Scientist: The target is a restriction endonuclease type IV Mrr domain-containing protein from Candidatus Shapirobacteria, possibly just one domain of it. The binder is a 69-residue minibinder.

Target sequence: MSTSEYSVFVEDFAQRHYIHSFAKKYKGKQWDITLKAIREMLSRYDNFVNANISTSSKIDFICHCNGYSIVKVDFKIAGSNVSAKSSGNRVVAAVDTVKKIIKILLVYSKNDISPPNETAKWKNMVTDYYPEFSNLKK

Starting binder sequence: QLEEFMKEYRKIVSTYLKELAKAAKRAADGDDGDGGVSFESSALAVLEAFLIQLRLLRPKIEAAIRASQ

This is the structural model for those sequences.
């Protein structure tokens, strides 16, 4: 059974960005539990991808850029009654399936990014702060 | 036993085709949504997910064969 564990890194920009959107808003253990759950889910990425087949998709496979697959994943806040889909919460991650490395590039909520152009805004944030993924917008 | 694996295989293929349709849409879209990426780039990300799913299916088949012996 191939259940390789991925090494999951939260990049500095992602960490700084979610302090204003999540850590201050969901103080105490709620955000810590949420972030731990995200990291644990991504650490078992192969199983998460496989489980996505049998349920509604919570992962979008955006593109392959600089040796990484860029994915966008819905998540819910621990202890919240709001589902991942309804929450508007997203993780943008770069996945190296060969080296088993995942970099969390951005954590955001649609509620904190003005519509209607949510996806263009998240791509600008990624390309501005991660030059290795500048091709994401090509 | 075989029927269950064929069902899972068909679901994996169906998901792959659905995700390729999304890749085609991204390539056709401009800077709106998830657009502004090439079909080749988006399709490669989808292919990696498909290969993961197939690799996970193989051990299930092997276990079922052993259990039938």

Where do they meet?

Colleague: The site includes a target strand running through D60, F61, I62, C63 and H64, and a helical patch around Y45, D46, V49 and N50. The binder's second helix lies across both, with its first helix and connecting loop alongside. These structures and binding effects are computed estimates that only experiments could confirm.

Scientist: What does the first step, K11L/D34Y, do to the binder?

Colleague: Predicted binding is reduced. In the first helix, L11 loses the lysine's contact with target I53. In the loop, D34 has a salt bridge to target K72 and hydrogen bonds to T119 and K123, whereas Y34 only rests against A120. Binder D31 and D32 gain contacts, apparently too little to compensate, though either mutation could be responsible. The starting design remains the current lead.

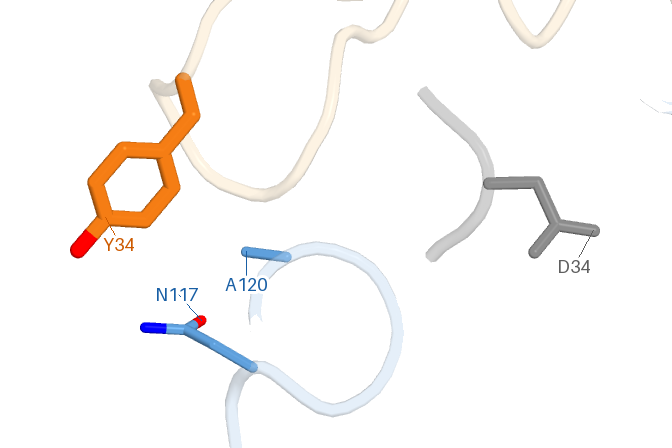
D34Y near target N117 and A120, with the old binder overlaid on the new pose, the old side chain gray, the new one orange and target residues blue. Each close-up shows one of several predicted models, with close polar atoms joined by dashes; the text follows the consensus of the predictions, so the two can differ.

Scientist: What about G33D/V37G, both in the loop?

Colleague: It is far inferior by the score, and the binder can no longer be placed reliably. In the lead, G33 only grazes the target, while V37 sits against target C63. Glycine would remove that nonpolar contact and loosen the loop, although the aspartate may also contribute.

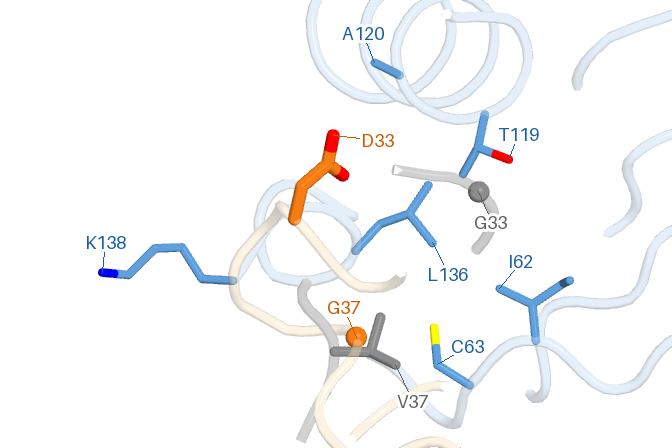
V37G and G33D, with target I62, C63, T119 and A120.

Scientist: And A45N/E48M in the second helix?

Colleague: That pair is predicted to be severely damaging. Binder A45 normally lies against target C63, and binder E48 hydrogen-bonds to target S69. The variant has no trustworthy bound structure, but plausibly asparagine puts a polar group in a snug spot, while methionine cannot replace the glutamate's bond.

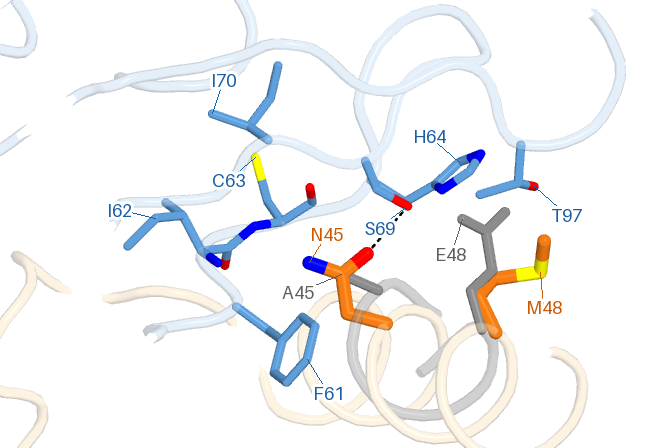
A45N and E48M, with target F61, C63, S69 and T97.

Scientist: How does S41G/A45L fare?

Colleague: Predicted affinity is much lower, with no dependable binding arrangement. In the lead's second helix, S41 hydrogen-bonds to the backbone of target H64. Glycine might destabilize that helical stretch, and leucine might crowd target C63, but this step cannot separate the effects.

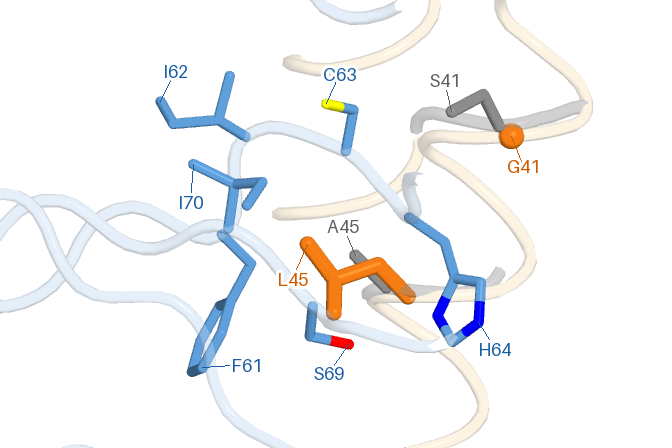
A45L and S41G overlaid on the earlier pose, with target F61, C63 and H64.

Scientist: What happens with E19N/L44K?

Colleague: Predicted binding is improved, and this becomes the current lead. In the first helix, N19 largely gives up the glutamate's contact with target F61. In the second, K44 lies against target H64 as leucine did. Elsewhere, binder R26 trades contact with target I62 for a salt bridge to D60, and binder T15 and Q53 gain hydrogen bonds to the target backbone, though S41 loses one. The benefit may come from this resettling, and neither mutation can take sole credit.

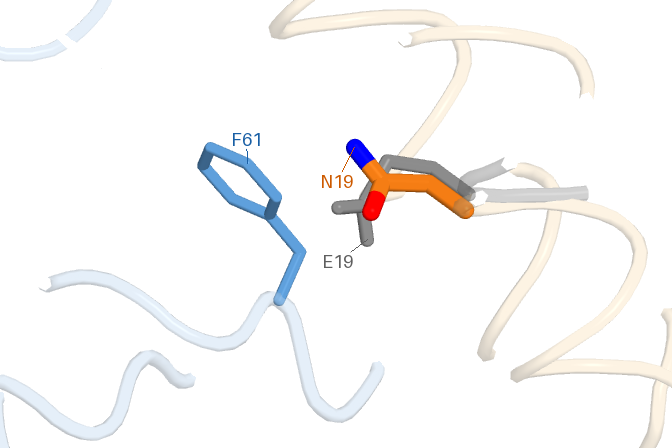
E19N beside target F61.

Scientist: From that lead, what does R26Q/S41R do?

Colleague: It is inferior by the score. Q26, in the first helix, loses the arginine's salt bridge to target D60 and its hydrogen bond to the F61 backbone. R41 keeps the backbone bond to target H64 and reaches N135 and K138, but the new bonds from binder T15 and Q53 disappear. The extra reach seems not to cover those losses.

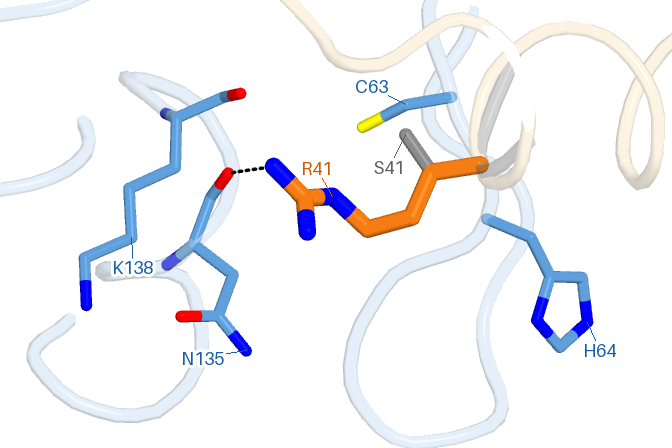
S41R with target C63, H64, N135 and K138.

Scientist: And K44Q/R55S?

Colleague: Predicted binding is essentially unchanged, so the lead stays. Q44 still leans on target H64, as leucine and lysine do, suggesting that this contact needs no particular charge. Further along the second helix, S55 loses the arginine's salt bridge to target D46 but also removes a positive charge near target K100. Those effects may cancel.

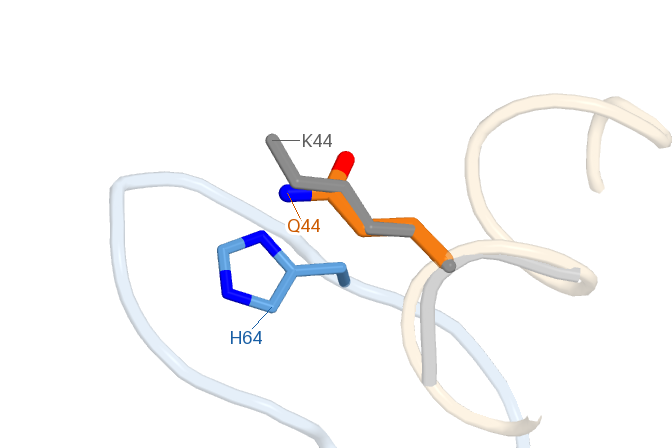
K44Q beside target H64.

Scientist: What about A45V alone?

Colleague: It is predicted to be tolerated, without a gain, and is not carried forward. Valine keeps the contact with target C63 and adds F61 and S69, while binder I52 loses touch with target Y45. There seems to be room for a slightly larger side chain, but added contacts need not bring an advantage.

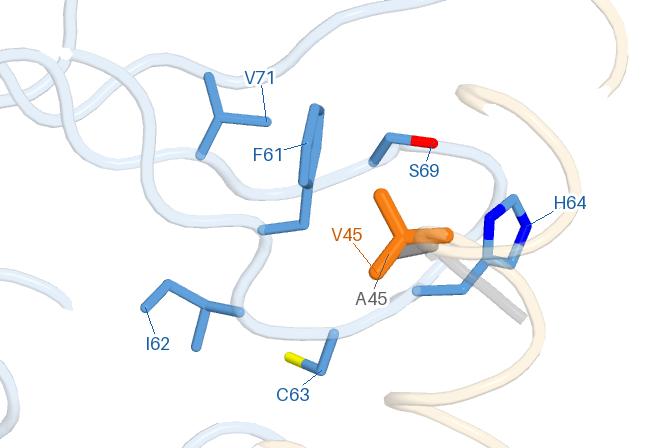
A45V with target F61, C63, S69 and V71.

Scientist: How does I12W in the first helix turn out?

Colleague: Predicted affinity is lower. Isoleucine nestles against target I53, whereas tryptophan only brushes N50, and binder Q53 loses its hydrogen bond to the backbone of target V49. The bulky ring probably cannot use the space that suits isoleucine.

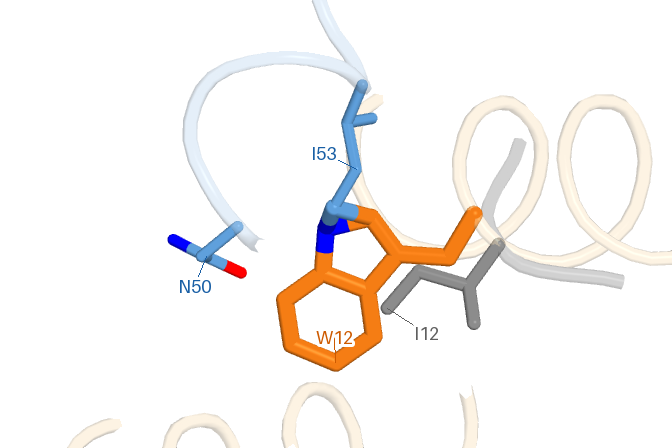
I12W with target N50 and I53.

Scientist: What comes of V37P/Q53N?

Colleague: This pair is predicted to be advantageous, and both mutations join the current lead. P37 preserves the contact with target C63 and may stiffen the loop. In the second helix, the shorter N53 hydrogen-bonds to target N50 in place of the V49 backbone, while staying against target I53. Either the loop restraint or the new bond could explain the gain.

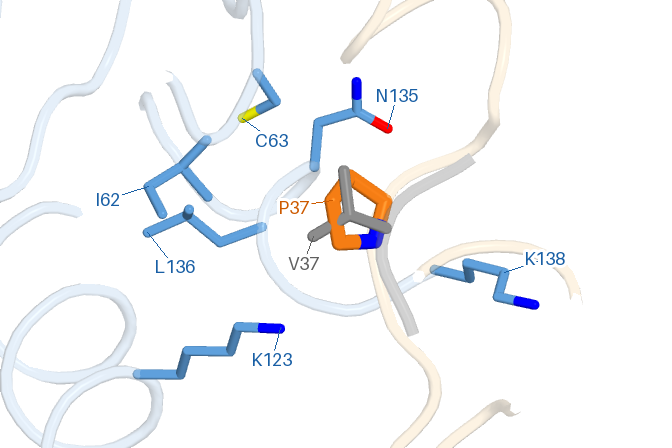
V37P with target I62, C63, L136 and K138.

Scientist: And K22A/E48K?

Colleague: Predicted binding is sharply reduced, and no reliable complex emerges. In the lead, first-helix K22 forms a salt bridge with target D60, and E48 hydrogen-bonds to target S69 and T97. Alanine cannot form that bridge, and lysine cannot accept hydrogen bonds as a carboxylate does, so both mutations are suspects.

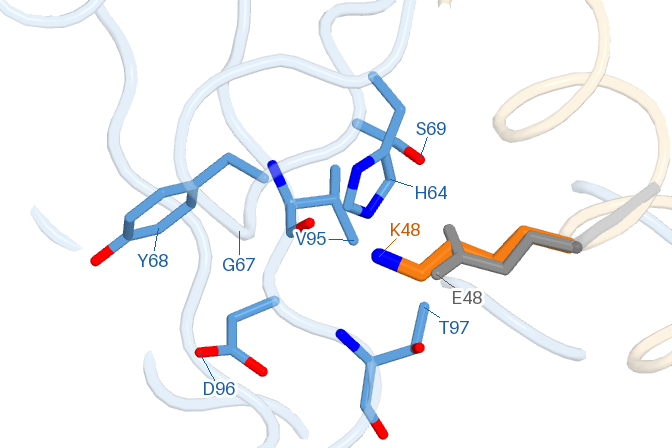
E48K overlaid on the earlier pose, with target H64, S69 and T97.

Scientist: What does K11A do?

Colleague: It is about level by the score and is not kept. In this lead K11 only skims target I53, and alanine does likewise, so the long side chain appears dispensable here.

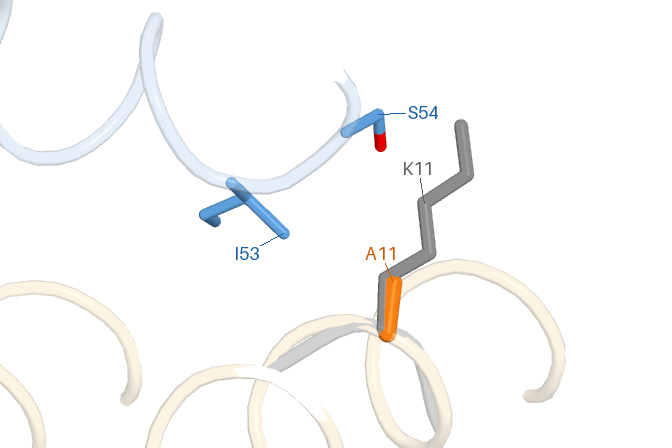
K11A with target I53 and S54.

Scientist: How about R26M/G36R?

Colleague: It is predicted to be damaging. Methionine loses the arginine's links to target D60 and the F61 backbone. In the loop, R36 bonds to target K138, which glycine only grazes in the lead, but does so backbone to backbone. Both steps that replace R26 lower predicted affinity, suggesting that its charged tip matters, although each includes another mutation.

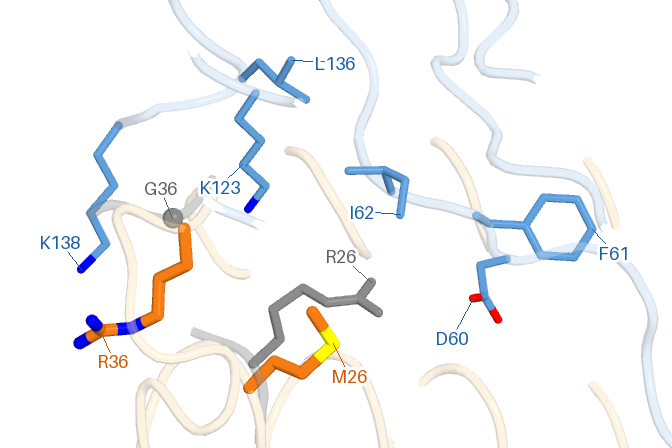
G36R and R26M, with target D60, F61 and K138.

Scientist: What is the result of N19R/I52L?

Colleague: Predicted affinity is far lower. R19 gains packing against target F61 and hydrogen bonds to S57 and the N52 backbone. In the second helix, L52 touches target Y45, D46 and V49 just as isoleucine does. Binder N53 loses its bond to target N50, but the contacts do not readily explain so large a drop.

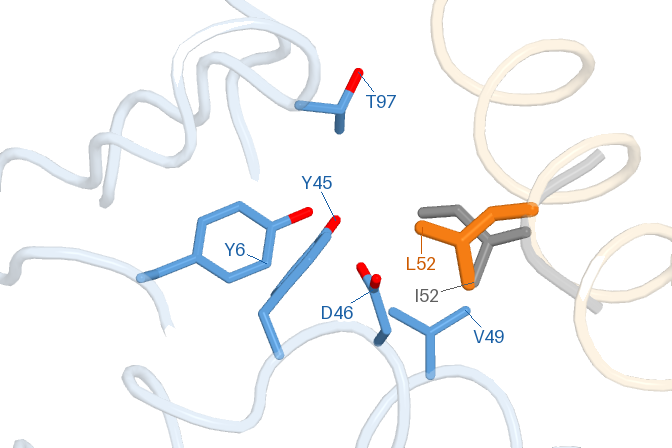
I52L with target Y45, D46 and V49.

Scientist: And A45F on its own?

Colleague: It is far inferior by the score, leaving the binder without a credible placement. Here the cause is isolated to position 45. Since alanine and valine both fit against target C63, the likely problem is too little room for an aromatic ring. That also agrees with the earlier step containing leucine.

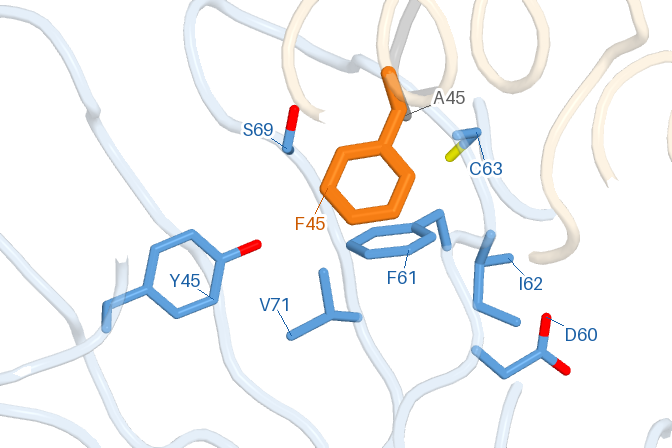
A45F overlaid on the earlier pose, with target F61, C63, S69 and V71.

Scientist: What about V46F/R55Q?

Colleague: Predicted binding is greatly reduced, and the bound arrangement becomes uncertain. In the lead's second helix, V46 hardly reaches target F61, and R55 sits near the like charge of target K100. Replacing R55 with serine is tolerated in an earlier pair, so suspicion leans toward the bulk of phenylalanine, without proof.

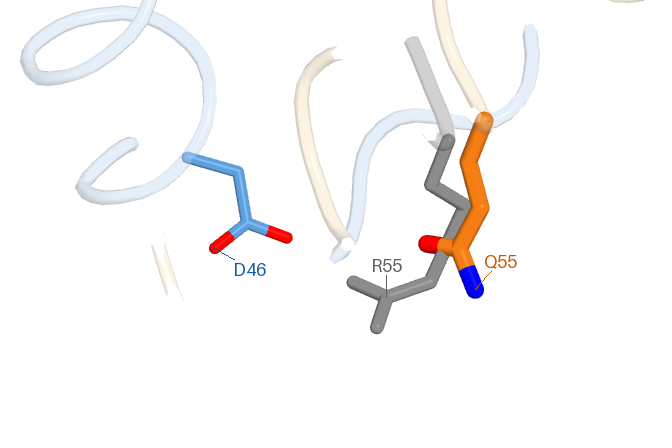
R55Q overlaid on the earlier pose, beside target D46.

Scientist: How does P59E fare?

Colleague: It is superior by the score and becomes the current lead. Proline has no persistent target contact by now, and glutamate only brushes target S2, so contacts explain little. Position 59 is in the second helix, and proline lacks the backbone NH needed for helical hydrogen bonding. Removing it may steady the helix.

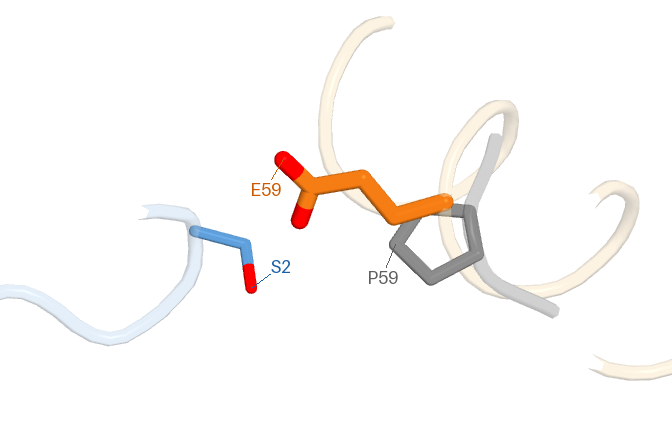
P59E beside target S2.

Scientist: And V46I/E59L?

Colleague: The pair is predicted to be tolerated, and the lead stands. I46 remains at the fringe of target F61, and L59 at the fringe of target S2. That fits the idea that losing proline matters more than gaining a negative charge.

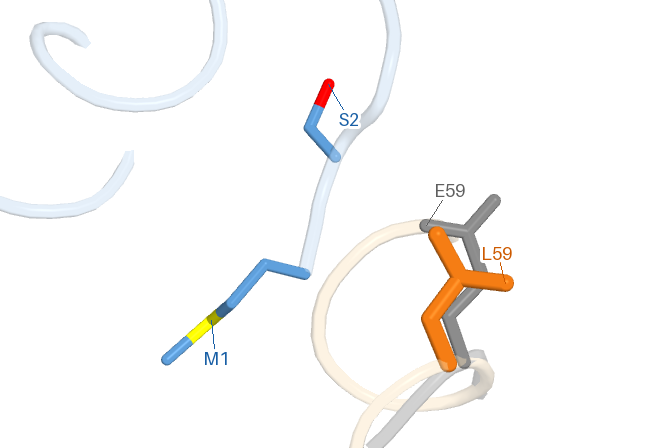
E59L with target M1 and S2.

Scientist: What does G35D/E59S do?

Colleague: Predicted binding is about the same, so neither mutation is kept. Loop residue D35 stays in glancing contact with target L136 and K137, and S59 skims target M1 instead of S2. Binder D32 gains a hydrogen bond to the backbone of target E118, while binder I12 and R55 lose contacts. Position 59 again seems permissive.

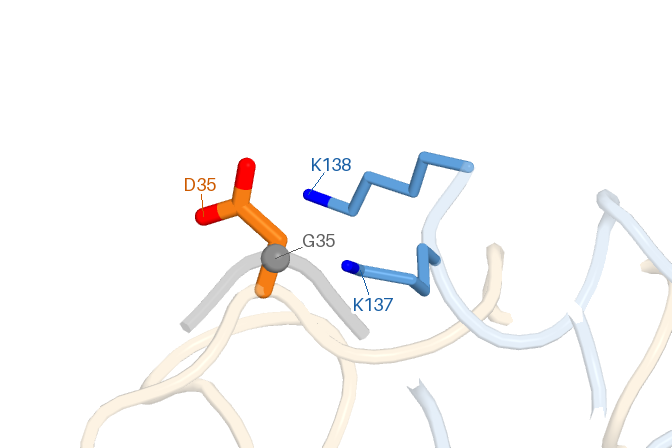
G35D with target K137 and K138.

Scientist: Which design is best overall?

Colleague: The one carrying E19N/V37P/L44K/Q53N/P59E. It is far superior to the start by the score, and its interface is predicted with confidence.

Final binder sequence: QLEEFMKEYRKIVSTYLKNLAKAAKRAADGDDGDGGPSFESSAKAVLEAFLINLRLLREKIEAAIRASQ

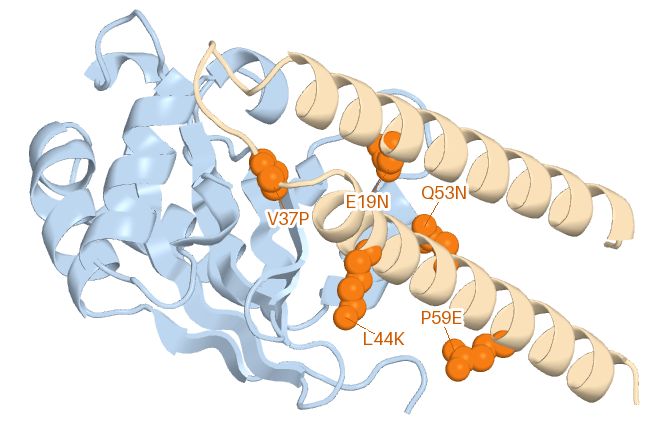
The whole final complex, with the target pale blue, the binder pale orange and side chains that differ from the start as orange spheres.

Scientist: So what does this target want from a binder?

Colleague: The predictions favor a helix held close to the target strand. Binder S41 and S42 bond to the strand's backbone, A49 meets target F61, and position 45 needs a small side chain, alanine or valine, against target C63. Binder I52 and L56 cover the helical patch, where N53 offers an amide to target N50, and aliphatic I12 suits target I53.

They also favor positive K22 and R26 facing target D60, the E48 carboxylate facing target S69 and T97, and proline or valine at 37, though that evidence comes from paired mutations. Binder positions 44 and 59 allow more variety, with proline at 59 best replaced. The predictions argue against large aromatic rings at 12, 45 and possibly 46, and against trading established salt bridges and hydrogen bonds for extra contacts elsewhere.